# Editing an antibody Fv against an Oceanobacillus helix-turn-helix protein

The target, a helix-turn-helix protein from Oceanobacillus: MSEIGDKLKKLREENGYTPEEIARELHFTKSVVWSYELGKREPSPKHLCQMAQLFGVTVDDILKEEKHKIVIDLQLDKTWEDYKLFVGHMELSKAEVEDAILLIKARRMVKSQTERRLNGSYGRRH

The starting antibody Fv: VH: QITLKESGPTLVKPTQTLTLTCTFSGFSLSTKYVEDSWIRQPPGKALEWLALIDSDDDKYNNPSLKSRLTVTKDTSKNQVVLTMTNMDPVDTATYYCARRDYADLREYWGQGTLVTVSS VL: DIQMTQSPSSLSTSVGDRVTITCRASQGVEEELAWYQQKPGKAPKLLIYEASSLQSGVASRFSGSGSGTDFTFTISSLQPEDVATYFCQQLEYWPATFGQGTKLEIK

The predicted pose of the binder on its target:
Amino acid sequence: MSEIGDKLKKLREENGYTPEEIARELHFTKSVVWSYELGKREPSPKHLCQMAQLFGVTVDDILKEEKHKIVIDLQLDKTWEDYKLFVGHMELSKAEVEDAILLIKARRMVKSQTERRLNGSYGRRH
Amino acid sequence: QITLKESGPTLVKPTQTLTLTCTFSGFSLSTKYVEDSWIRQPPGKALEWLALIDSDDDKYNNPSLKSRLTVTKDTSKNQVVLTMTNMDPVDTATYYCARRDYADLREYWGQGTLVTVSS
Amino acid sequence: DIQMTQSPSSLSTSVGDRVTITCRASQGVEEELAWYQQKPGKAPKLLIYEASSLQSGVASRFSGSGSGTDFTFTISSLQPEDVATYFCQQLEYWPATFGQGTKLEIK
């Protein structure tokens, strides 16, 4: 199974190209496009660069598998402690992470109290 | 079983137009990811790729001969047709049709037909 | 157009010998190179596709290697039925040009 071939086909279709148009623009045979999209051969570095440029993406965008989403629950200490967390280029210390969690909890408490007050004096939603 | 067979005249006079037909048996011309090509071979010489038409009906001609070549496909008859204008004795060759299937990576050739161009 | 130059143009060798035929492209064709066998009076038969991949039903004594501009076709141990003319073809660019051929004979 070729995820690269499926990705290239998706990018081609999203950009509104036919296989023939890719072949003509990049000056190689249409069968090269078919072979890549069918997963019969992997694209050369040269062809990856050409296709990336044509589609307006990076070679990394073509080569990367879909990233797995990771669920990190900041209320569970051991979940986030297994990761290095940054704001910009600055790695957060444990204390900085704990302060951020407390800030979020405090803001939610104020928001919850505000919503209770509004719901008690303002129209009910059915 | 898949077979290809070339048909058409075996003797053509200089300046005449050659029309060759490739008839496919054993599968439909509506097959995807295939290229149907015409190739010729003068006696004792190298193969020369002439033209192709693919499953999307895209056509490609050898640039050295492009104004002389027309390739068409008739899916109702399972036929691919080559027309070559202004024949000359140097065009004497065995003419082949061939199919390359990019989905199953198979290639099929006709037996070839010798076309002689002389007065 | 891409010129495909084969070497040697003819070769005569003995049963059991290793045979090597080369093909050079005038510019890079990646791995889009095929090798064909043609016996007298017959259509060419595809042996090797994409430079090194053996076509289904082809004997394992046949092999190919190379990429870019320089390609090699090898018969590891020549058999009597291998007497034929061998051609390379590039399929990276239109027109899909053939080499001039190498005639192989047994002495």
């Amino acid at each position: 199974m070729s995820e690269i071939g499926d990705k290239l086909k998706k990018l081609r279709e999203e950009n509104g190209y036919t296989p023939e148009e890719i072949a003509r623009e990049l000056h190689f045979t249409k069968s090269v496009v078919w072979s890549y999209e069918l997963g019969k051969r992997e694209p050369s570095p040269k062809h990856l660069c050409q296709m990336a440029q044509l589609f307006g993406v990076t070679v990394d965008d073509i080569l990367k598998e879909e990233k797995h989403k990771i669920v990190i629950d900041l209320q569970l200490d051991k979940t986030w402690e297994d990761y290095k967390l940054f704001v910009g280029h600055m790695e957060l210390s444990k204390a900085e992470v704990e302060d951020a969690i407390l800030l979020i909890k405090a803001r939610r408490m104020v928001k919850s109290q505000t919503e209770r007050r509004l719901n008690g004096s303002y129209g009910r939603r059915h | 079983q898949i077979t290809l067979k070339e048909s058409g005249p075996t003797l053509v006079k200089p300046t005449q137009t050659l029309t060759l037909t490739c008839t496919f048996s054993g599968f439909s011309l509506s097959t995807k990811y295939v290229e149907d090509s015409w190739i010729r071979q003068p006696p004792g010489k190298a193969l020369e790729w002439l033209a192709l038409i693919d499953s999307d009906d895209d056509k490609y001609n050898n640039p050295s001969l492009k104004s002389r070549l027309t390739v068409t496909k008739d899916t109702s008859k399972n036929q691919v047709v080559l027309t070559m204008t202004n024949m000359d004795p140097v065009d004497t060759a065995t003419y082949y049709c061939a199919r390359r299937d990019y989905a199953d990576l198979r290639e099929y050739w006709g037996q070839g037909t010798l076309v002689t161009v002389s007065s | 157009d891409i010129q495909m130059t084969q070497s040697p143009s003819s070769l005569s060798t003995s049963v059991g010998d290793r045979v090597t035929i080369t093909c050079r492209a005038s510019q890079g064709v990646e791995e889009e190179l095929a090798w064909y066998q043609q016996k007298p009076g017959k259509a060419p038969k595809l042996l090797i596709y994409e430079a090194s991949s053996l076509q289904s039903g082809v004997a394992s004594r046949f092999s190919g290697s190379g990429s870019g501009t320089d390609f090699t076709f090898t018969i590891s141990s020549l058999q009597p039925e291998d007497v034929a003319t061998y051609f390379c073809q590039q399929l990276e660019y239109w027109p899909a040009t053939f080499g001039q051929g190498t005639k192989l004979e047994i002495k």

The site covered a target helix bearing Lys30, Trp34 and Leu38, the loops on either side, and parts of neighbouring helices. The heavy chain met Lys30 with three aspartates and Trp34 with two tyrosines. The light chain lay along target His27 to Thr29 and placed glutamates around target Arg41.

Antibody residues are marked heavy or light and numbered sequentially along each chain; unmarked residues belong to the target. All structures and binding effects were computed and would need experimental confirmation. Each step was compared with the parent, the best design up to that point.

## Step 1: tyrosine in place of light Trp94

Where this edit was made, predicted affinity climbed. Light Tyr94 rested against Thr29 as the tryptophan had, and added a hydrogen bond to the Lys30 backbone. That bond plausibly outweighed the one lost between heavy Tyr102 and Ser31. The edit was carried forward.

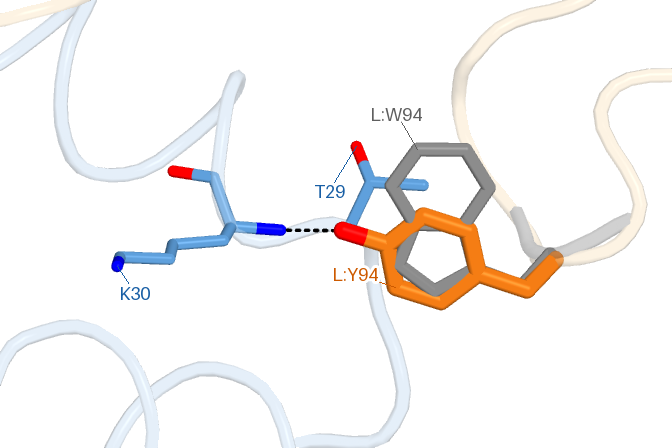
Tyrosine in place of light Trp94 beside Thr29 and Lys30, with the old side chain gray, the new one orange and target residues blue. Only one of the repeated predictions is pictured each time, with dashes for its possible hydrogen bonds; the text goes by what most predictions agree on, which may be fewer bonds.

## Step 2: glutamate in place of heavy Lys32, glutamine of heavy Val34, lysine of light Leu91, aspartate of light Glu92

With these edits entered, predicted affinity worsened greatly, and the parent stayed. Light Asp92 traded a hydrogen bond to His47 for a salt bridge to Arg41, while light Glu50 lost its own bridge to that arginine. The backbone bonds to Thr29 survived and the heavy positions made little or no contact, so no single cause stood out.

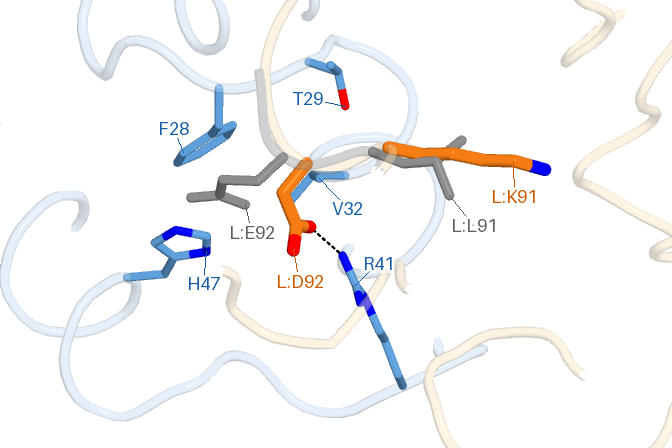
Aspartate in place of light Glu92 and lysine in place of light Leu91, near Thr29, Arg41 and His47.

## Step 3: leucine in place of light Glu30, tyrosine of light Glu32, threonine of light Leu91, serine of light Tyr93

Following these edits, the modelled complex was far less stable, and none was kept. Light Tyr32 gained a hydrogen bond to Tyr36 but gave up the Arg41 salt bridge. The other three positions lost hydrogen bonds to Ser44 and Thr29 and packing against His27, which suggested a general loosening of the light chain's hold.

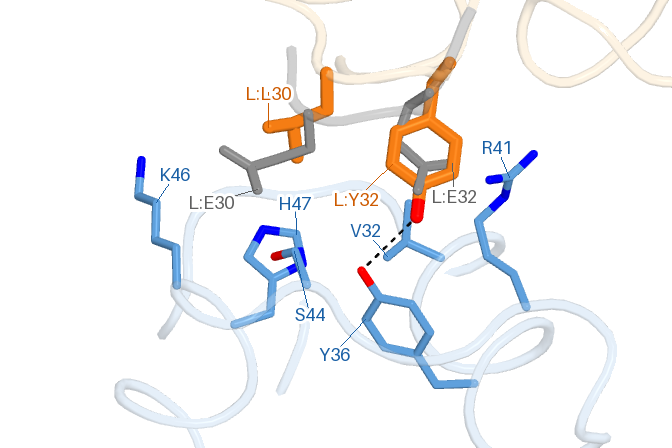
Tyrosine in place of light Glu32 and leucine in place of light Glu30, near Tyr36, Arg41 and Ser44.

## Step 4: proline in place of heavy Tyr33, serine of heavy Asp56, aspartate of both light Glu92 and light Tyr94

On evaluation, this set gave a far looser predicted binder than the parent and was dropped. No reliable binding arrangement emerged, so the new contacts were unknown. The replaced residues had engaged Trp34, Leu38, Lys30, Thr29 and His47, and perhaps too many supports changed at once.

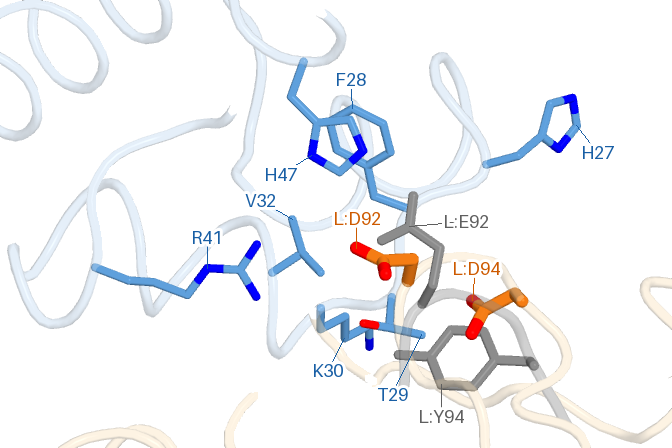
Aspartates in place of light Glu92 and light Tyr94, with Thr29, Lys30 and His47.

## Step 5: valine in place of heavy Tyr33, tryptophan of light Glu31, tyrosine of light Glu32

In this variant, predicted recognition was much poorer than in the parent, which was retained. Heavy Val33 still touched Trp34 and Leu38, and light Trp31 spread over Arg41, Pro43 and Ser44. Light Tyr32 again exchanged the Arg41 salt bridge for a bond to Tyr36. The added contact apparently did not repay what was lost.

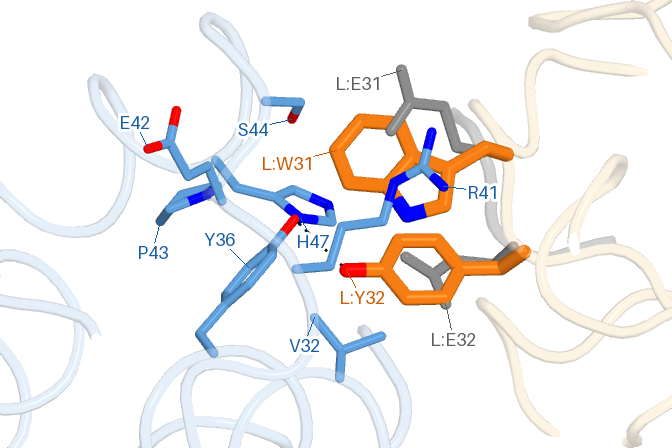
Tyrosine in place of light Glu32 and tryptophan in place of light Glu31, near Tyr36, Arg41 and Pro43.

## Step 6: proline in place of heavy Val34

In short, this edit likely meant much worse binding, and it was discarded. The valine had only grazed target Trp34, yet the variant could not be placed with confidence. Proline restricts the backbone and lacks an amide hydrogen, so it may have distorted the first heavy-chain loop.

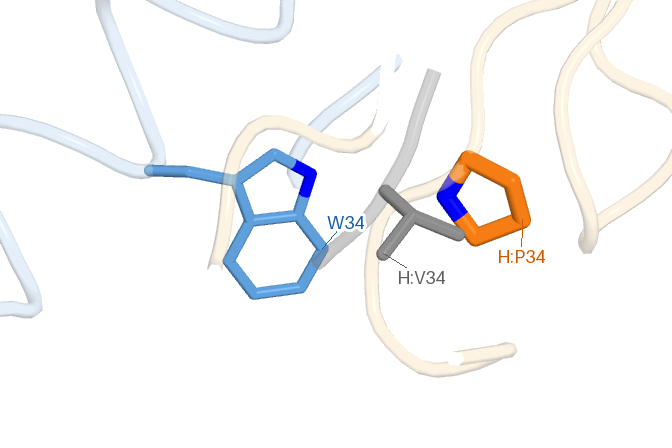
Proline in place of heavy Val34, with target Trp34.

## Step 7: tyrosine in place of light Glu32

Where this edit was made alone, predicted affinity fell sharply, and the parent stood. The ring lay against Val32, Tyr36 and Arg41 and hydrogen-bonded to Tyr36. However, the Arg41 salt bridge vanished, and light Glu30 left Lys46. In this parent, those losses seemed to outweigh the new packing.

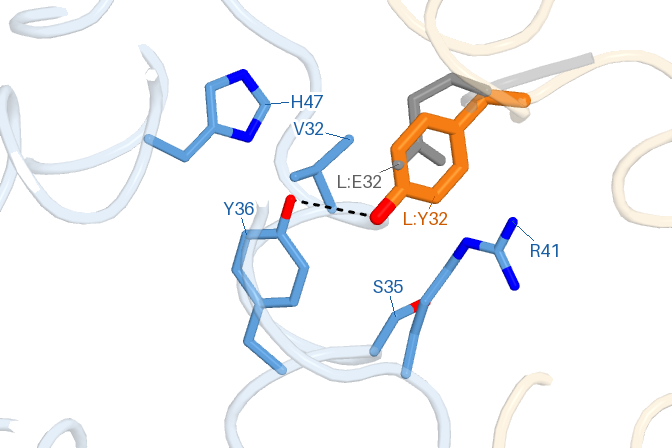
Tyrosine in place of light Glu32, among target Val32, Tyr36 and Arg41.

## Step 8: arginine in place of heavy Tyr60, tyrosine of light Glu32, leucine of light Glu92

With these edits entered, predicted affinity improved, and all three were carried forward. Heavy Arg60 formed a salt bridge with Glu20, which the tyrosine had hardly reached, despite lying near the like-charged Arg24. Light Leu92 gave up the His47 hydrogen bond, settled against the hydrophobic Phe28 and kept its backbone bond to Thr29. Light Tyr32 now hydrogen-bonded to Arg41 as well as Tyr36.

Since that tyrosine had been unfavorable alone, one or both companions probably offset its cost or improved its setting.

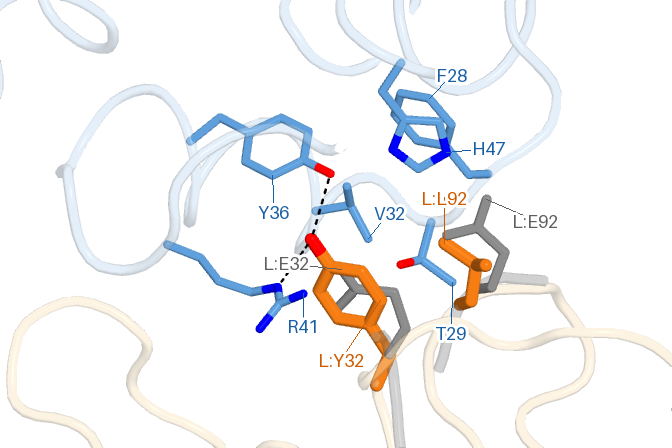
Leucine in place of light Glu92 and tyrosine in place of light Glu32, near Phe28, Tyr36 and Arg41.

## Step 9: histidine in place of heavy Asp58

Following this edit, the modelled complex was far less stable, so the aspartate stayed. Histidine removed a like-charge approach to Glu20 but reduced the Lys30 salt bridge to a hydrogen bond. Pairing with the lysine's positive charge appeared to matter more than relieving the repulsion.

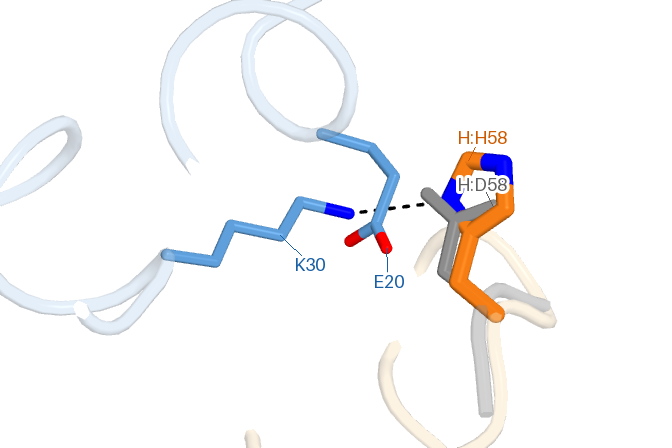
Histidine in place of heavy Asp58, near Glu20 and Lys30.

## Step 10: serine in place of heavy Tyr33, isoleucine of heavy Asp56, histidine of heavy Arg60, tyrosine of heavy Leu105

Evaluated together, these edits gave a much looser predicted binder and were set aside. The variant had no dependable placement on the target. Removing the ring that covered Trp34 and Leu38, along with charged partners for Lys30 and Glu20, was a plausible cause.

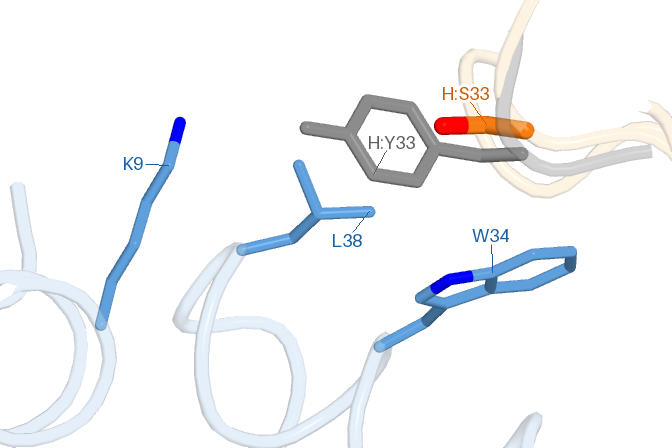
Serine in place of heavy Tyr33, overlaid on the parent's pose near Trp34 and Leu38.

## Step 11: glutamine in place of heavy Glu35

In this variant, predicted recognition about equalled that of the parent, which was kept. Glutamine touched Trp34 as the similarly shaped glutamate had, suggesting that the charge contributed little.

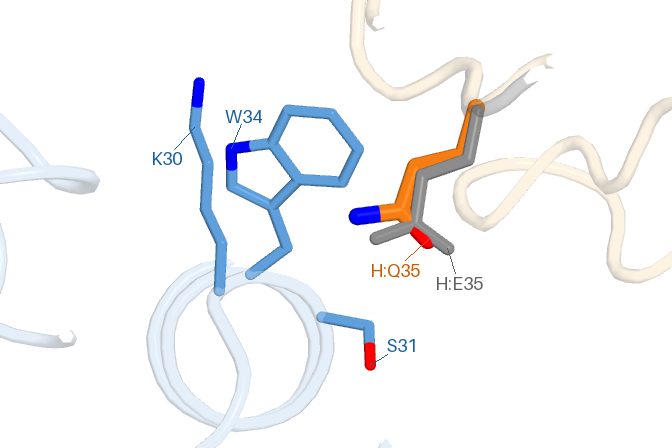
Glutamine in place of heavy Glu35, near Ser31 and Trp34.

## Step 12: leucine in place of heavy Tyr33, isoleucine of heavy Asp56, alanine of heavy Tyr102, phenylalanine of light Leu91

The verdict on this set was likely much worse binding, and it was not adopted. All three new heavy residues touched Trp34, but two aromatic rings and a Lys30 salt bridge were gone, as was the backbone bond from heavy Ala103 to Lys40. New hydrogen bonds from heavy Glu35 to Ser31 apparently could not compensate.

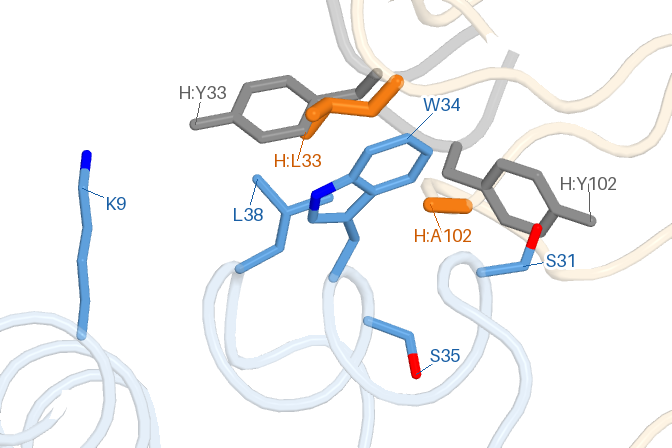
Alanine in place of heavy Tyr102 and leucine in place of heavy Tyr33, near Ser31, Trp34 and Leu38.

## Step 13: arginine in place of heavy Ala103, serine of light Glu31, tryptophan of light Tyr32, leucine of light Ala96

Where these edits were made, predicted affinity rose, and the variant became the parent. Light Trp32 lost the tyrosine's hydrogen bonds but covered Ser35 in addition to Val32, Tyr36 and Arg41. Light Ser31 gave up a salt bridge to Arg41, heavy Arg103 preserved the backbone bond to Lys40, and light Leu96 only brushed Thr29. The broader ring may have helped, although its effect was not isolated.

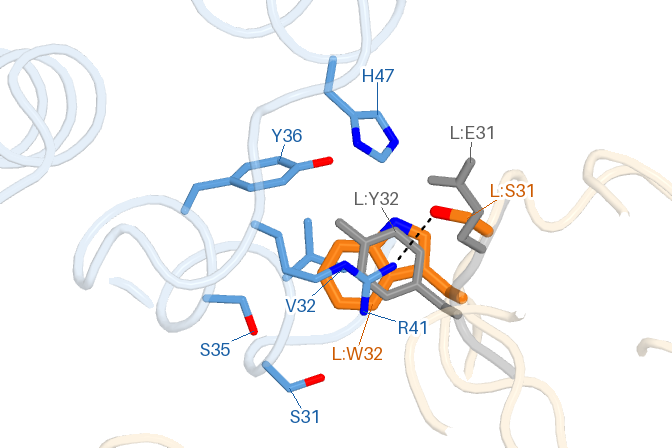
Tryptophan in place of light Tyr32 and serine in place of light Glu31, near target Val32, Ser35, Tyr36 and Arg41.

## Step 14: histidine in place of heavy Glu35, methionine of heavy Asp56, glutamine of light Leu92

With these edits entered, predicted affinity worsened markedly, and none was retained. Heavy His35 made fuller contact with the helix, but heavy Met56 exchanged its Lys30 salt bridge for packing against Pro19 and Trp34. Light Gln92 left Phe28 and hydrogen-bonded to His47. Either exchange could have been costly.

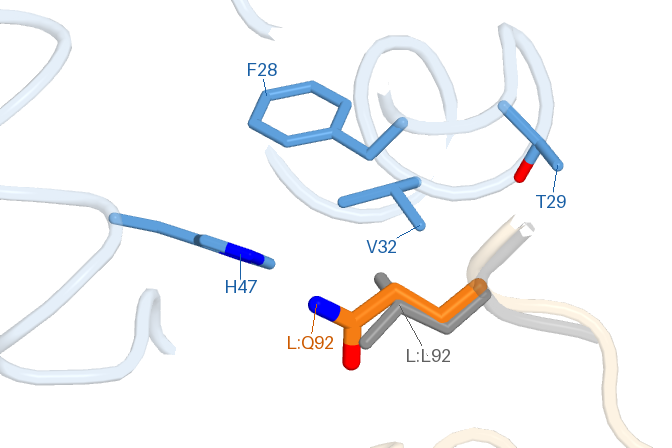
Glutamine in place of light Leu92, near Phe28, Thr29 and His47.

## Step 15: glutamine in place of heavy Asp58, tryptophan of heavy Leu105, aspartate of light Trp32, serine of light Leu91

Following these edits, the computed complex was much less stable, leaving the parent unchanged. Light Asp32 formed an Arg41 salt bridge at the expense of the tryptophan's broad packing, and heavy Trp105 lost contact with Lys40. Heavy Gln58 lacked the Lys30 bridge, a probable contributor given step 9.

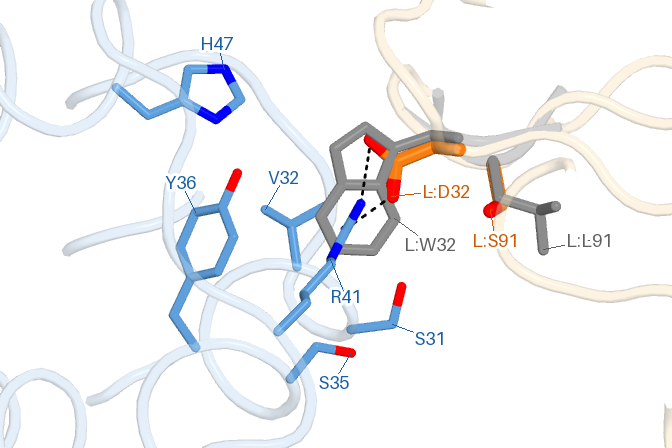
Aspartate in place of light Trp32 and serine in place of light Leu91, near target Val32, Tyr36 and Arg41.

## Step 16: serine in place of heavy Glu35

On evaluation, this variant was predicted to bind about as tightly as the parent, which stayed. Both side chains only skimmed Trp34, and a new backbone hydrogen bond between light Glu50 and Arg41 brought no evident gain. As in step 11, the glutamate seemed dispensable.

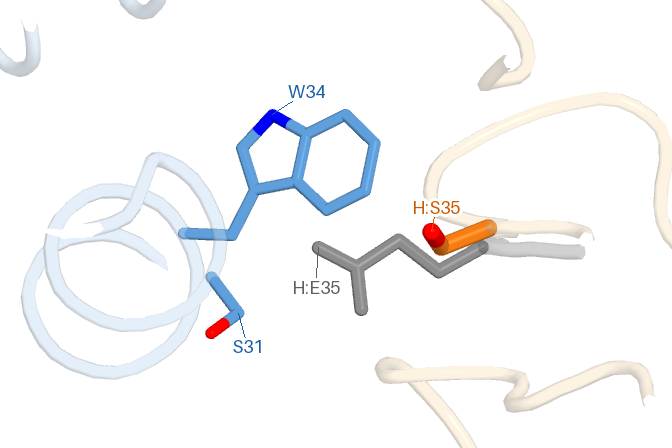
Serine in place of heavy Glu35, near target Ser31 and Trp34.

## Step 17: threonine in place of heavy Asp54

In this variant, predicted recognition roughly matched the parent's, and the edit was not taken up. Threonine still lay against Lys30 and Trp34, with a hydrogen bond replacing the Lys30 salt bridge. Relief of repulsion from Glu20 may have balanced that loss, although a similar trade had been costly at heavy Asp58.

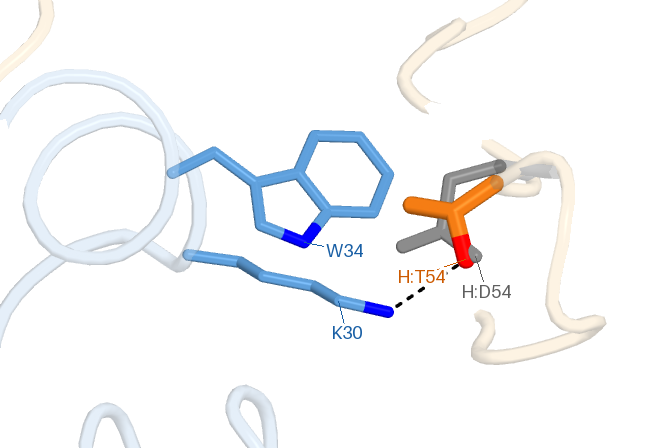
Threonine in place of heavy Asp54, near Lys30 and Trp34.

## The final design and the target's preferences

The best design came from step 13: VH: QITLKESGPTLVKPTQTLTLTCTFSGFSLSTKYVEDSWIRQPPGKALEWLALIDSDDDKRNNPSLKSRLTVTKDTSKNQVVLTMTNMDPVDTATYYCARRDYRDLREYWGQGTLVTVSS VL: DIQMTQSPSSLSTSVGDRVTITCRASQGVESWLAWYQQKPGKAPKLLIYEASSLQSGVASRFSGSGSGTDFTFTISSLQPEDVATYFCQQLLYYPLTFGQGTKLEIK

It carried heavy Arg60 and heavy Arg103, plus Ser31, Trp32, Leu92, Tyr94 and Leu96 in the light chain. It was predicted to bind far better than the start, with a confidently modelled interface.

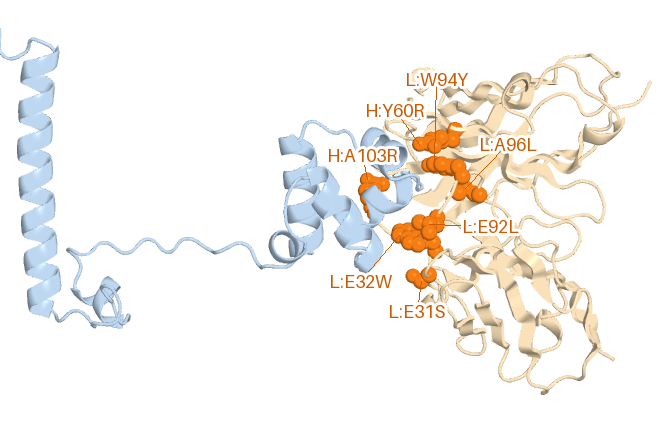
The final complex, with the target pale blue, the antibody pale orange and side chains that differ from the start as orange spheres.

On the heavy chain, the predictions favored acidic partners for Lys30, most clearly heavy Asp58 and probably heavy Asp56, whereas heavy position 54 accepted threonine and heavy position 35 accepted glutamine or serine. The favored designs also kept the rings of heavy Tyr33 and heavy Tyr102 on Trp34 and offered heavy Arg60 to Glu20, though none of these was tested alone.

On the light chain, the predictions favored tyrosine at position 94, the only gain traced to one edit. In combinations, they favored hydrophobic light Leu92 against Phe28 and the large ring of light Trp32 across the helix and Arg41, with the backbone bonds to Thr29 intact.

They argued against proline at heavy position 34, removing the charge at heavy position 58, and putting tyrosine in place of light Glu32 without supporting edits.